Q: What is the target?

A: It is the basic phospholipase A2 A1 chain of beta-bungarotoxin, a neurotoxin from the krait Bungarus caeruleus.

Q: The target sequence is: NLINFMNMIRYTIPCEKTWGEYTNYGCYCGAGGSGTPIDALDRCCYVHDNCYGDAEKIHKCSPKTQSYSYKLTRRTIICYGAAGTCARIVCDCDRTAALCFGDSEYIEGHKRIDTKRYCQ

The starting binder, a 122-residue nanobody, is: EVQLLESGGGEVQPGGSLRLSCAASGFTFSNYVMSWYRQAPGKQREWVSTINPEGPALYAESVKGRFTISRDNAKNTLYLQMSSLRAEDTAVYYCAKFNPDWFGDRSSSYSWGQGTLVTVKP

This is the structural model for those sequences.
């Protein structure tokens, strides 16, 4: 669920950053989504949005509310549960995005952009 | 075989101006988000400015009002007009192409030029 995702993100991002700074960034991080991602972090969000879309449409899951079992280690995030279940599918979406956020440069000038102008 | 070739760097006095160019080849320039980055000695590479294919631009706070990014899609060339230069602007400036379709984790999502040195004298 979104609380699980938030905890993964808090674990992977730089210590000076907060979860909230990732909720309105680029063209895809946060509400909505259109155009070409403007950088690597925005692309993380683009992929995550599509992962949730596939979970909903193909696998009939509810990604925002699906709870799952996972473990945070010093090196990575481990998702539990049988392959093909909604819990595992959604956990894998969130894990991939959280690790991507931690590996991607945060560009302050790409936060809170005017998506009507920049995201066509 | 993406190639990005920066030019226009040099020495300048404080308050002076320079125009950097980046000649692009090996891809359809007009389809891609382009950026300038810079790296001062002993520091991490830092973002300077981004321009999308349609020309709207974004700037780092430290250069806003002094630098202007632009592109000429007919000439496959990215520009950075720098004015009111300061000692802290001394760095190697890099042209960068964002690769939105690159999904591998072993390589950067960006293609980089070789850089051009800008030195603002004390």
């Amino acid at each position: 669920n979104l609380i699980n995702f938030m905890n993964m993100i808090r674990y992977t991002i730089p210590c000076e950053k907060t979860w909230g700074e990732y909720t309105n960034y680029g063209c895809y991080c946060g509400a909505g989504g259109s155009g070409t991602p403007i950088d690597a972090l925005d692309r993380c969000c683009y992929v995550h949005d599509n992962c949730y879309g596939d979970a909903e449409k193909i696998h009939k899951c509810s990604p925002k509310t699906q709870s799952y079992s996972y473990k945070l280690t010093r090196r990575t995030i481990i998702c539990y549960g049988a392959a093909g279940t909604c819990a595992r599918i959604v956990c894998d979406c969130d894990r991939t995005a959280a690790l991507c956020f931690g590996d991607s440069e945060y560009i302050e000038g790409h936060k809170r952009i005017d998506t009507k102008r920049y995201c066509q | 075989e993406v190639q990005l070739l920066e030019s226009g760097g040099g020495e300048v006095q404080p308050g002076g101006s320079l125009r950097l160019s980046c000649a692009a080849s090996g891809f359809t320039f007009s389809n891609y988000v382009m950026s300038w980055y810079r790296q001062a000695p002993g520091k991490q590479r830092e973002w300077v400015s981004t321009i999308n294919p349609e020309g709207p631009a974004l700037y780092a706070e430290s250069v806003k009002g002094r630098f202007t990014i632009s592109r000429d899609n007919a000439k496959n060339t990215l520009y950075l007009q720098m004015s009111s230069l300061r000692a802290e602007d001394t760095a190697v400036y890099y042209c960068a192409k964002f690769n939105p379709d690159w999904f591998g984790d072993r390589s950067s999502s960006y293609s980089w030029g070789q850089g051009t040195l800008v030195t603002v004298k004390p």

Where is the site?

A: It spans helices and loops, mainly around target residues Thr36 to Arg43 and Asp103 to Gln120. Numbering runs sequentially along each chain, without an antibody scheme. All structures and binding outcomes here are computed predictions rather than measurements.

Q: The first trial is Trp102Tyr in the binder's CDR3, where the tryptophan grazes target Arg43. What happens?

A: Predicted binding is stronger, and this design becomes the incumbent, the best so far and the base for further substitutions. Tyr102 makes a backbone hydrogen bond with Arg43. The smaller ring may help the loop settle there.

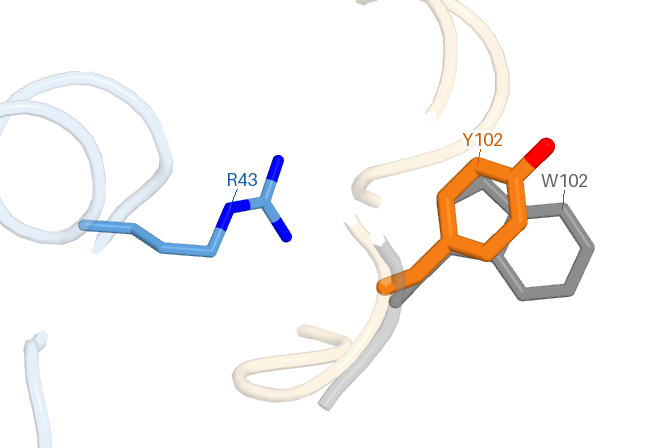
Trp102Tyr beside target Arg43, with the old side chain gray, the new one orange and target residues blue. In every panel, a dashed line is a polar contact in that particular model; the text follows the consensus of the predictions, so the two can differ.

Q: What about Arg106His/Tyr110His in CDR3? Arg106 has no lasting contact, while Tyr110 brushes target Asp39, Ala40 and Ile107.

A: The pair weakens predicted binding and is dropped. His106 rests against target Cys100 and Asp103, but His110 has no stable partner. Binder Tyr37 also loses its packing against target Glu105, and binder Phe98 and Asn99 lose contacts with target Arg43. These losses may outweigh the gain.

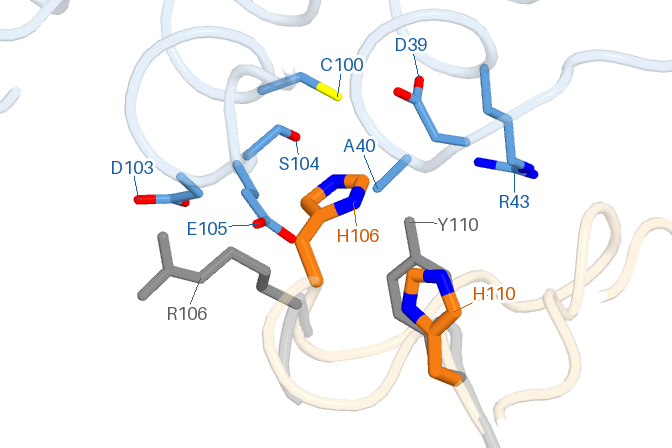
Arg106His/Tyr110His with target Asp39, Ala40, Arg43, Cys100 and Asp103.

Q: And Pro56Gly/Phe103Asn? Pro56 in CDR2 lies against target Tyr118, and Phe103 in CDR3 against target Arg43 and Val47.

A: Predicted binding is slightly stronger, so both join the incumbent. Gly56 only skims Tyr118, and Asn103 holds no contact. Reduced contact does not explain a gain, and neither substitution can be credited alone.

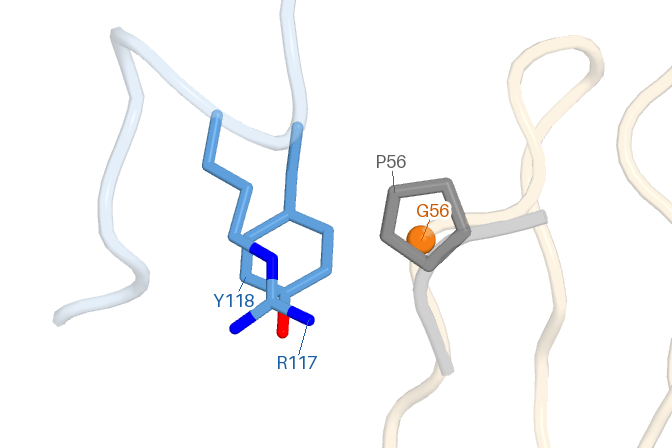
Pro56Gly near target Arg117 and Tyr118.

Q: What does Gly56Glu do to that light touch on target Tyr118?

A: Predicted binding is essentially unchanged, and glycine stays. Glu56 packs against target Arg117 and Tyr118, with a salt bridge to the former and a backbone hydrogen bond to the latter. Binder residues 50 to 52 gain backbone bonds to Tyr118, while binder Ala57 loses its own. The cost of stripping water from the charges may cancel the gains.

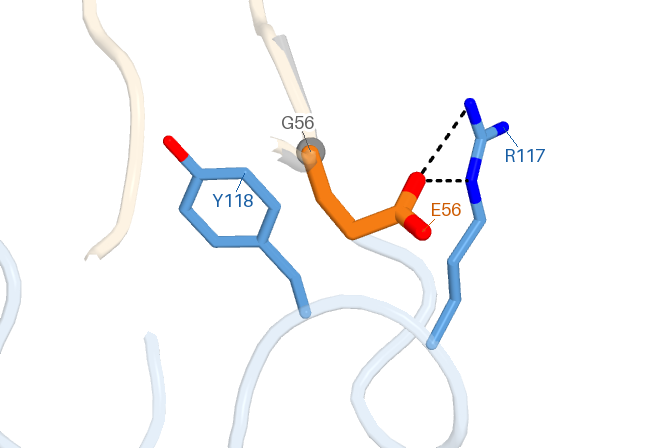
Gly56Glu beside target Arg117 and Tyr118.

Q: Phe98 in CDR3 covers target Pro37, Ile38, Asp39 and Ala40. How does Phe98Val fare?

A: Predicted binding is far weaker, so Phe98 remains. The binder cannot be placed reliably, leaving no new contacts to read. Valine is probably too short to span the surface that the ring covers.

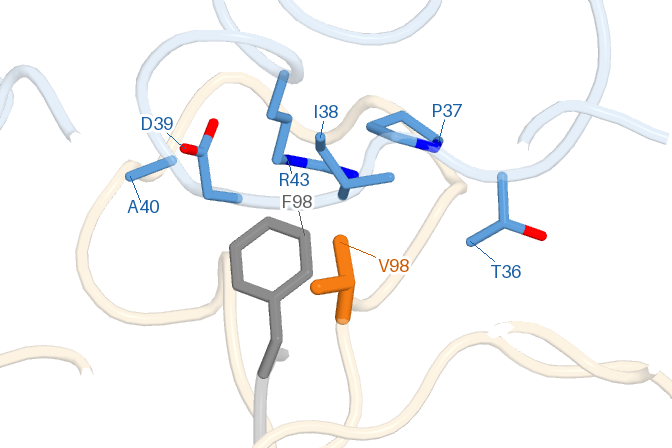
Phe98Val with target Thr36 through Ala40 and Arg43.

Q: Val33 in CDR1 sits against target Ile38. What comes of Val33Ile?

A: It gives weaker predicted binding and is set aside. Ile33 still meets Ile38, and binder Arg106 gains a salt bridge to target Asp103, so the contacts leave the loss unexplained. Perhaps the extra carbon crowds a snug fit.

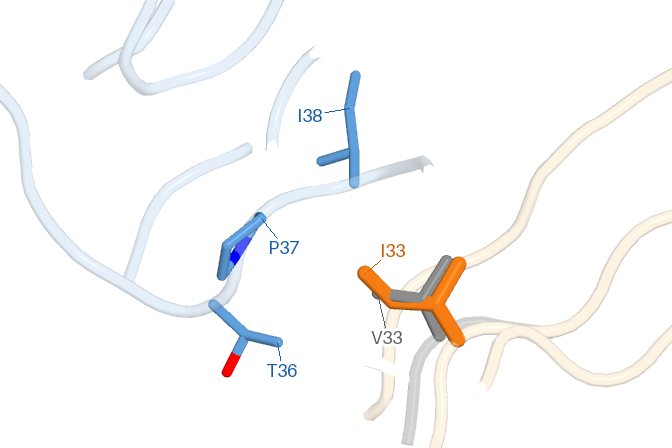
Val33Ile beside target Thr36, Pro37 and Ile38.

Q: Next is Ala57Tyr/Pro100Phe/Tyr102Glu. Ala57 in CDR2 has a backbone hydrogen bond to target Tyr118. In CDR3, Pro100 and Tyr102 have such bonds to target Arg43, and Pro100 also touches target Thr36. What follows?

A: Predicted binding stays about level, and the incumbent stands. Tyr57 keeps the backbone bond, which needs no particular side chain. Phe100 spreads over target Thr36, Pro37, Arg43 and Tyr46, while Glu102 just grazes target Tyr28 and Gly35. Backbone bonds to Arg43 shift to binder Arg106 and Ser107, with the two positive arginines close together. Added packing and repulsion may offset each other.

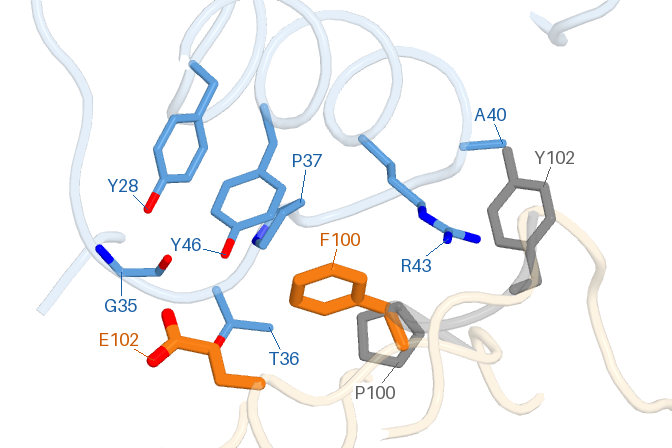
Pro100Phe/Tyr102Glu with target Tyr28, Gly35, Thr36, Arg43 and Tyr46.

Q: Gly56Pro/Tyr102Trp restores two starting residues. Gly56 skims target Tyr118, and Tyr102 has its backbone bond to target Arg43. What is the result?

A: Predicted binding weakens, and neither is kept. Pro56 contacts target Arg117 and Tyr118, while Trp102 retains the bond and leans on target Arg43 and Cys100. The added packing does not account for the result, though the direction agrees with the earlier trials at these positions.

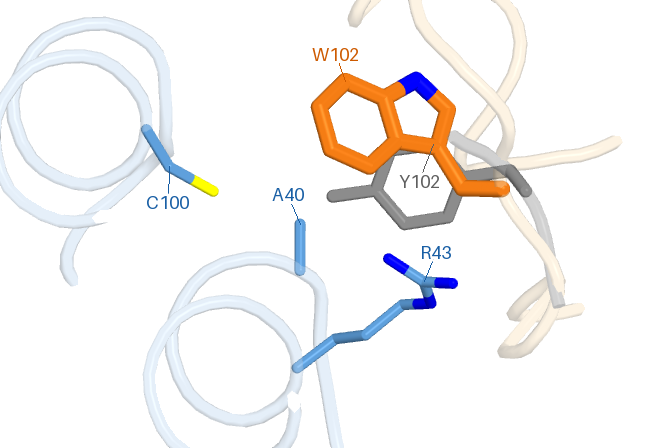
Tyr102Trp near target Ala40, Arg43 and Cys100.

Q: Leu58 in CDR2 nestles among target His110, Ile113 and Tyr118. What about Leu58Thr?

A: Predicted binding becomes much weaker, so leucine stays. Thr58 hydrogen-bonds to His110 but loses the packing, and new CDR3 contacts with target Arg43 and Val47 do not make up for it. This patch seems to need a larger, nonpolar side chain.

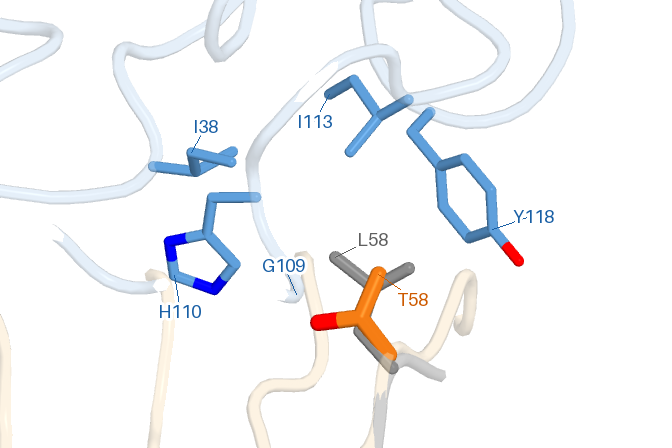
Leu58Thr among target His110, Ile113 and Tyr118.

Q: And Pro100Asp, where proline touches target Thr36 and has a backbone bond to target Arg43?

A: There is little change in predicted binding, and the incumbent keeps proline. Asp100 preserves both contacts, while binder Arg106 gains hydrogen bonds to the backbone of target Leu99 and Cys100. Backbone placement may matter more than the side chain at binder position 100.

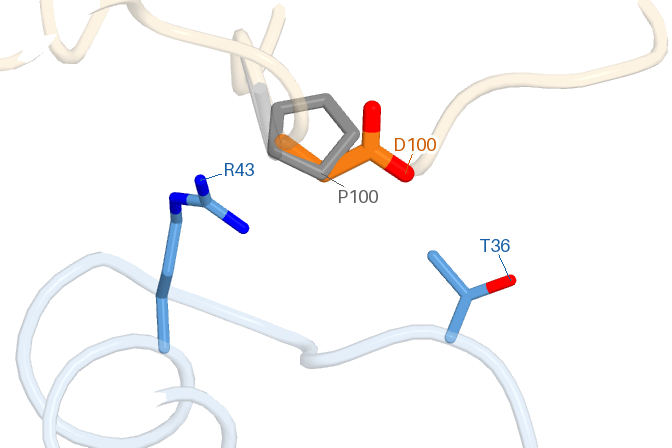
Pro100Asp beside target Thr36 and Arg43.

Q: How does Asn31Lys/Gly56Pro/Asp105Ser do? Asn31 in CDR1 and Asp105 in CDR3 lack stable contacts, and Gly56 brushes target Tyr118.

A: Predicted binding is probably weaker, so the incumbent holds. Lys31 and Ser105 also lack partners, Pro56 rests on Tyr118, and CDR3 gains contacts with target Arg43, Tyr46 and Val47. These offer no clear cause, though proline might constrain CDR2 unfavorably.

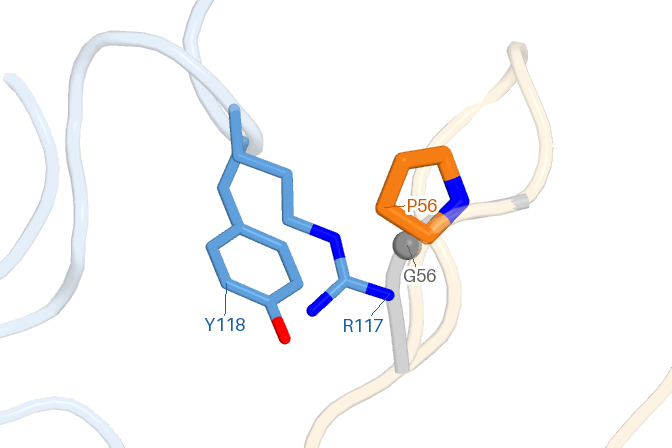
Gly56Pro near target Arg117 and Tyr118.

Q: What of Leu58Thr/Phe98Tyr/Asn103Leu? Leu58 meets target His110, Ile113 and Tyr118, Phe98 covers target Pro37 to Ala40, and Asn103 has no regular partner.

A: Far weaker predicted binding rules it out, and no dependable arrangement of the complex emerges. Leu58Thr is very costly alone and could suffice, so this trial cannot tell whether tyrosine is tolerated at 98.

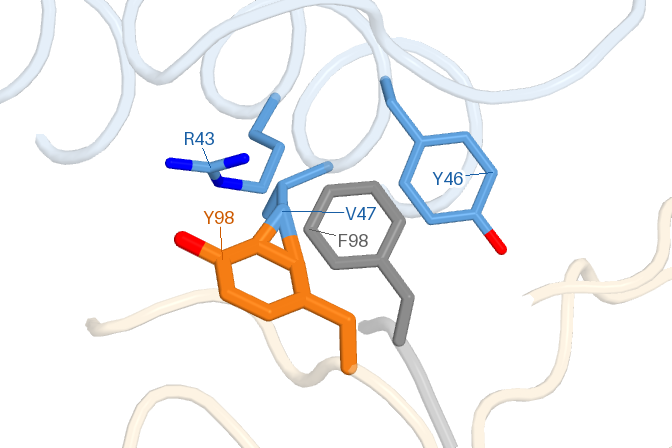
Phe98Tyr, with the old binder overlaid on the new pose, near target Arg43, Tyr46 and Val47.

Q: Consider Gly56Tyr/Phe98Glu/Tyr110Glu. Gly56 grazes target Tyr118, Phe98 lies along target Pro37 to Ala40, and Tyr110 brushes target Asp39, Ala40 and Ile107. What happens?

A: Predicted binding weakens sharply, and the incumbent stays. The binder's placement is uncertain. Losing the Phe98 ring and putting negative charges near target Asp39 are plausible causes, but neither is isolated here.

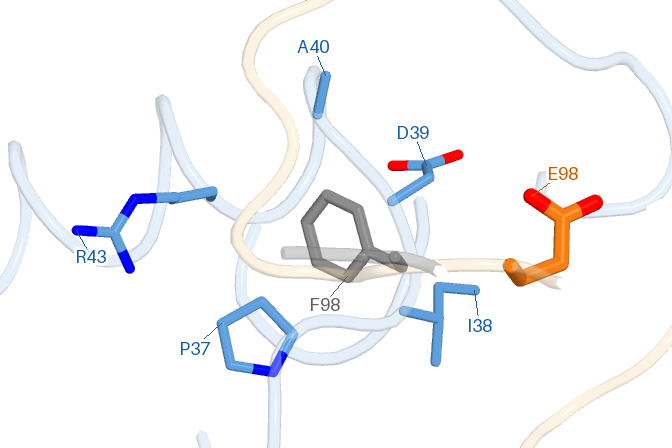
Phe98Glu with target Pro37 through Ala40 and Arg43.

Q: And Thr50Ser/Leu58Thr/Ser109Met? Thr50 in CDR2 touches and hydrogen-bonds to target His110, Leu58 contacts target His110, Ile113 and Tyr118, and Ser109 in CDR3 skims target Ala40.

A: This set is discarded, with much weaker predicted binding and no trustworthy pose. The loss of Leu58 may again be enough, leaving the other two substitutions unjudged.

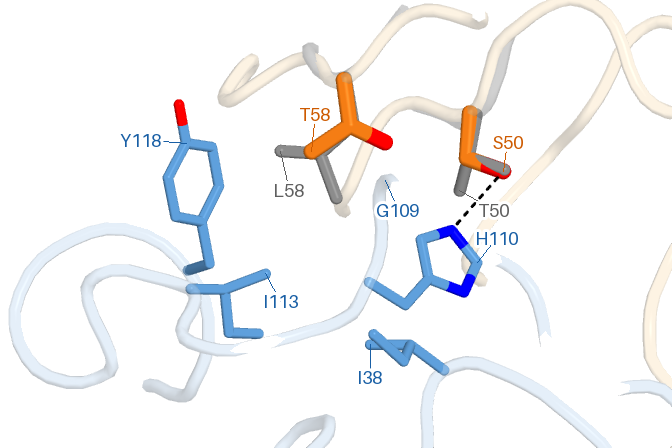
Thr50Ser/Leu58Thr near target Ile38, His110, Ile113 and Tyr118.

Q: What about Gly56Pro/Tyr102Trp/Ser109Trp? Gly56 and Ser109 lightly touch target Tyr118 and Ala40 respectively, and Tyr102 has its backbone bond to target Arg43.

A: Predicted binding is slightly weaker, so none carries forward. Pro56 packs against Tyr118, Trp102 against Arg43 and Trp109 against Ala40, while binder Arg106 forms a salt bridge with target Asp103. The loss is milder than with Gly56Pro/Tyr102Trp alone, hinting that Trp109 partly compensates.

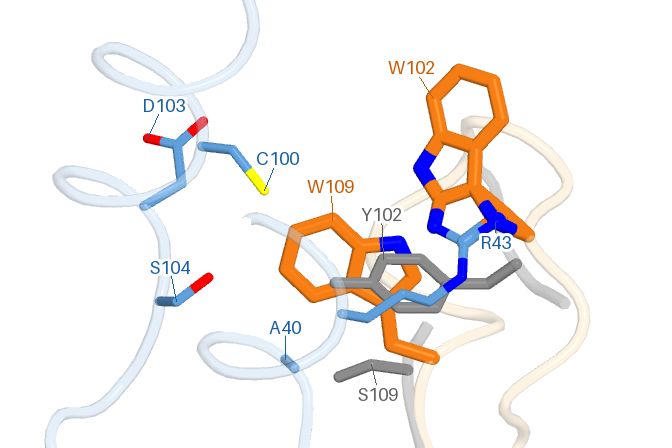
Tyr102Trp/Ser109Trp with target Ala40, Arg43, Cys100 and Asp103.

Q: How does Pro53Lys/Glu54His/Asp101Thr fare? In CDR2, Pro53 has no lasting contact and Glu54 grazes target Gln120. Asp101 in CDR3 has no stable partner.

A: Predicted binding is stronger, and all three enter the incumbent. Lys53 hydrogen-bonds to target Thr36, His54 lies against Gln120, and Thr101 brushes target Arg43. Lysine's reach and histidine's flat ring may extend the interface, though their shares cannot be separated from that of Thr101.

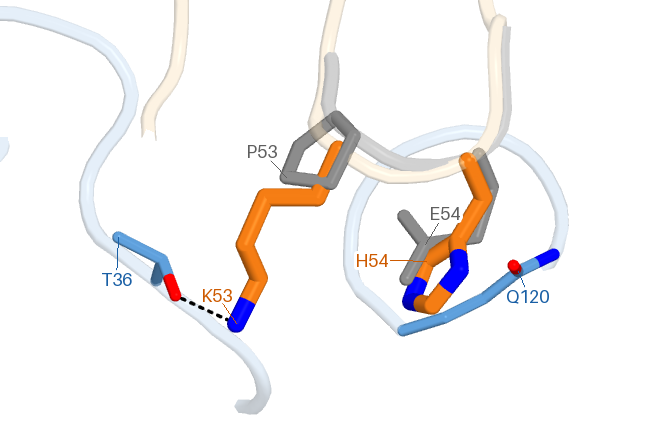
Pro53Lys/Glu54His beside target Thr36 and Gln120.

Q: Which design is best overall?

A: The one carrying Pro53Lys/Glu54His/Pro56Gly/Asp101Thr/Trp102Tyr/Phe103Asn. Its predicted binding is far stronger than the starting design's, and its interface is confidently modelled.

Its sequence is: EVQLLESGGGEVQPGGSLRLSCAASGFTFSNYVMSWYRQAPGKQREWVSTINKHGGALYAESVKGRFTISRDNAKNTLYLQMSSLRAEDTAVYYCAKFNPTYNGDRSSSYSWGQGTLVTVKP

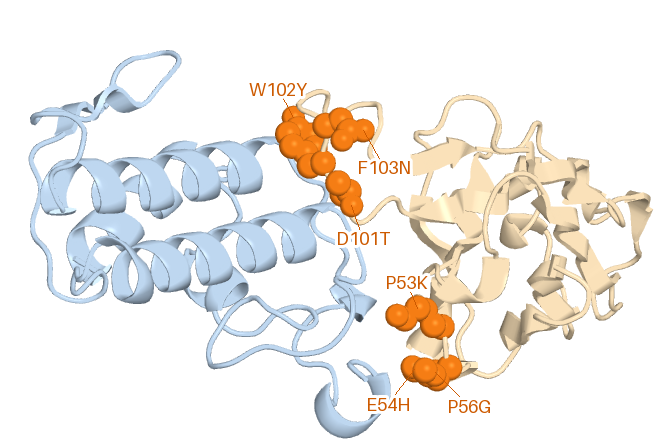
The whole final complex, with the target pale blue, the binder pale orange and side chains that differ from the start as orange spheres.

Q: What does this target want from a binder?

A: The predictions favor two hydrophobic anchors: Phe98 across target Pro37 to Ala40, and Leu58 against target His110, Ile113 and Tyr118. They also prefer valine to isoleucine at 33, facing target Ile38. Binder Tyr37 hydrogen-bonds to target Glu105, and binder Trp47 and Thr50 meet target His110, though none of these is tested alone.

Around that core, they favor tyrosine over tryptophan at 102 beside target Arg43, Lys53, His54 and Thr101 as a group and, slightly, Gly56 with Asn103. Binder position 100 appears tolerant. They argue against small or polar replacements for either anchor, and against choosing a substitution merely because it adds contacts.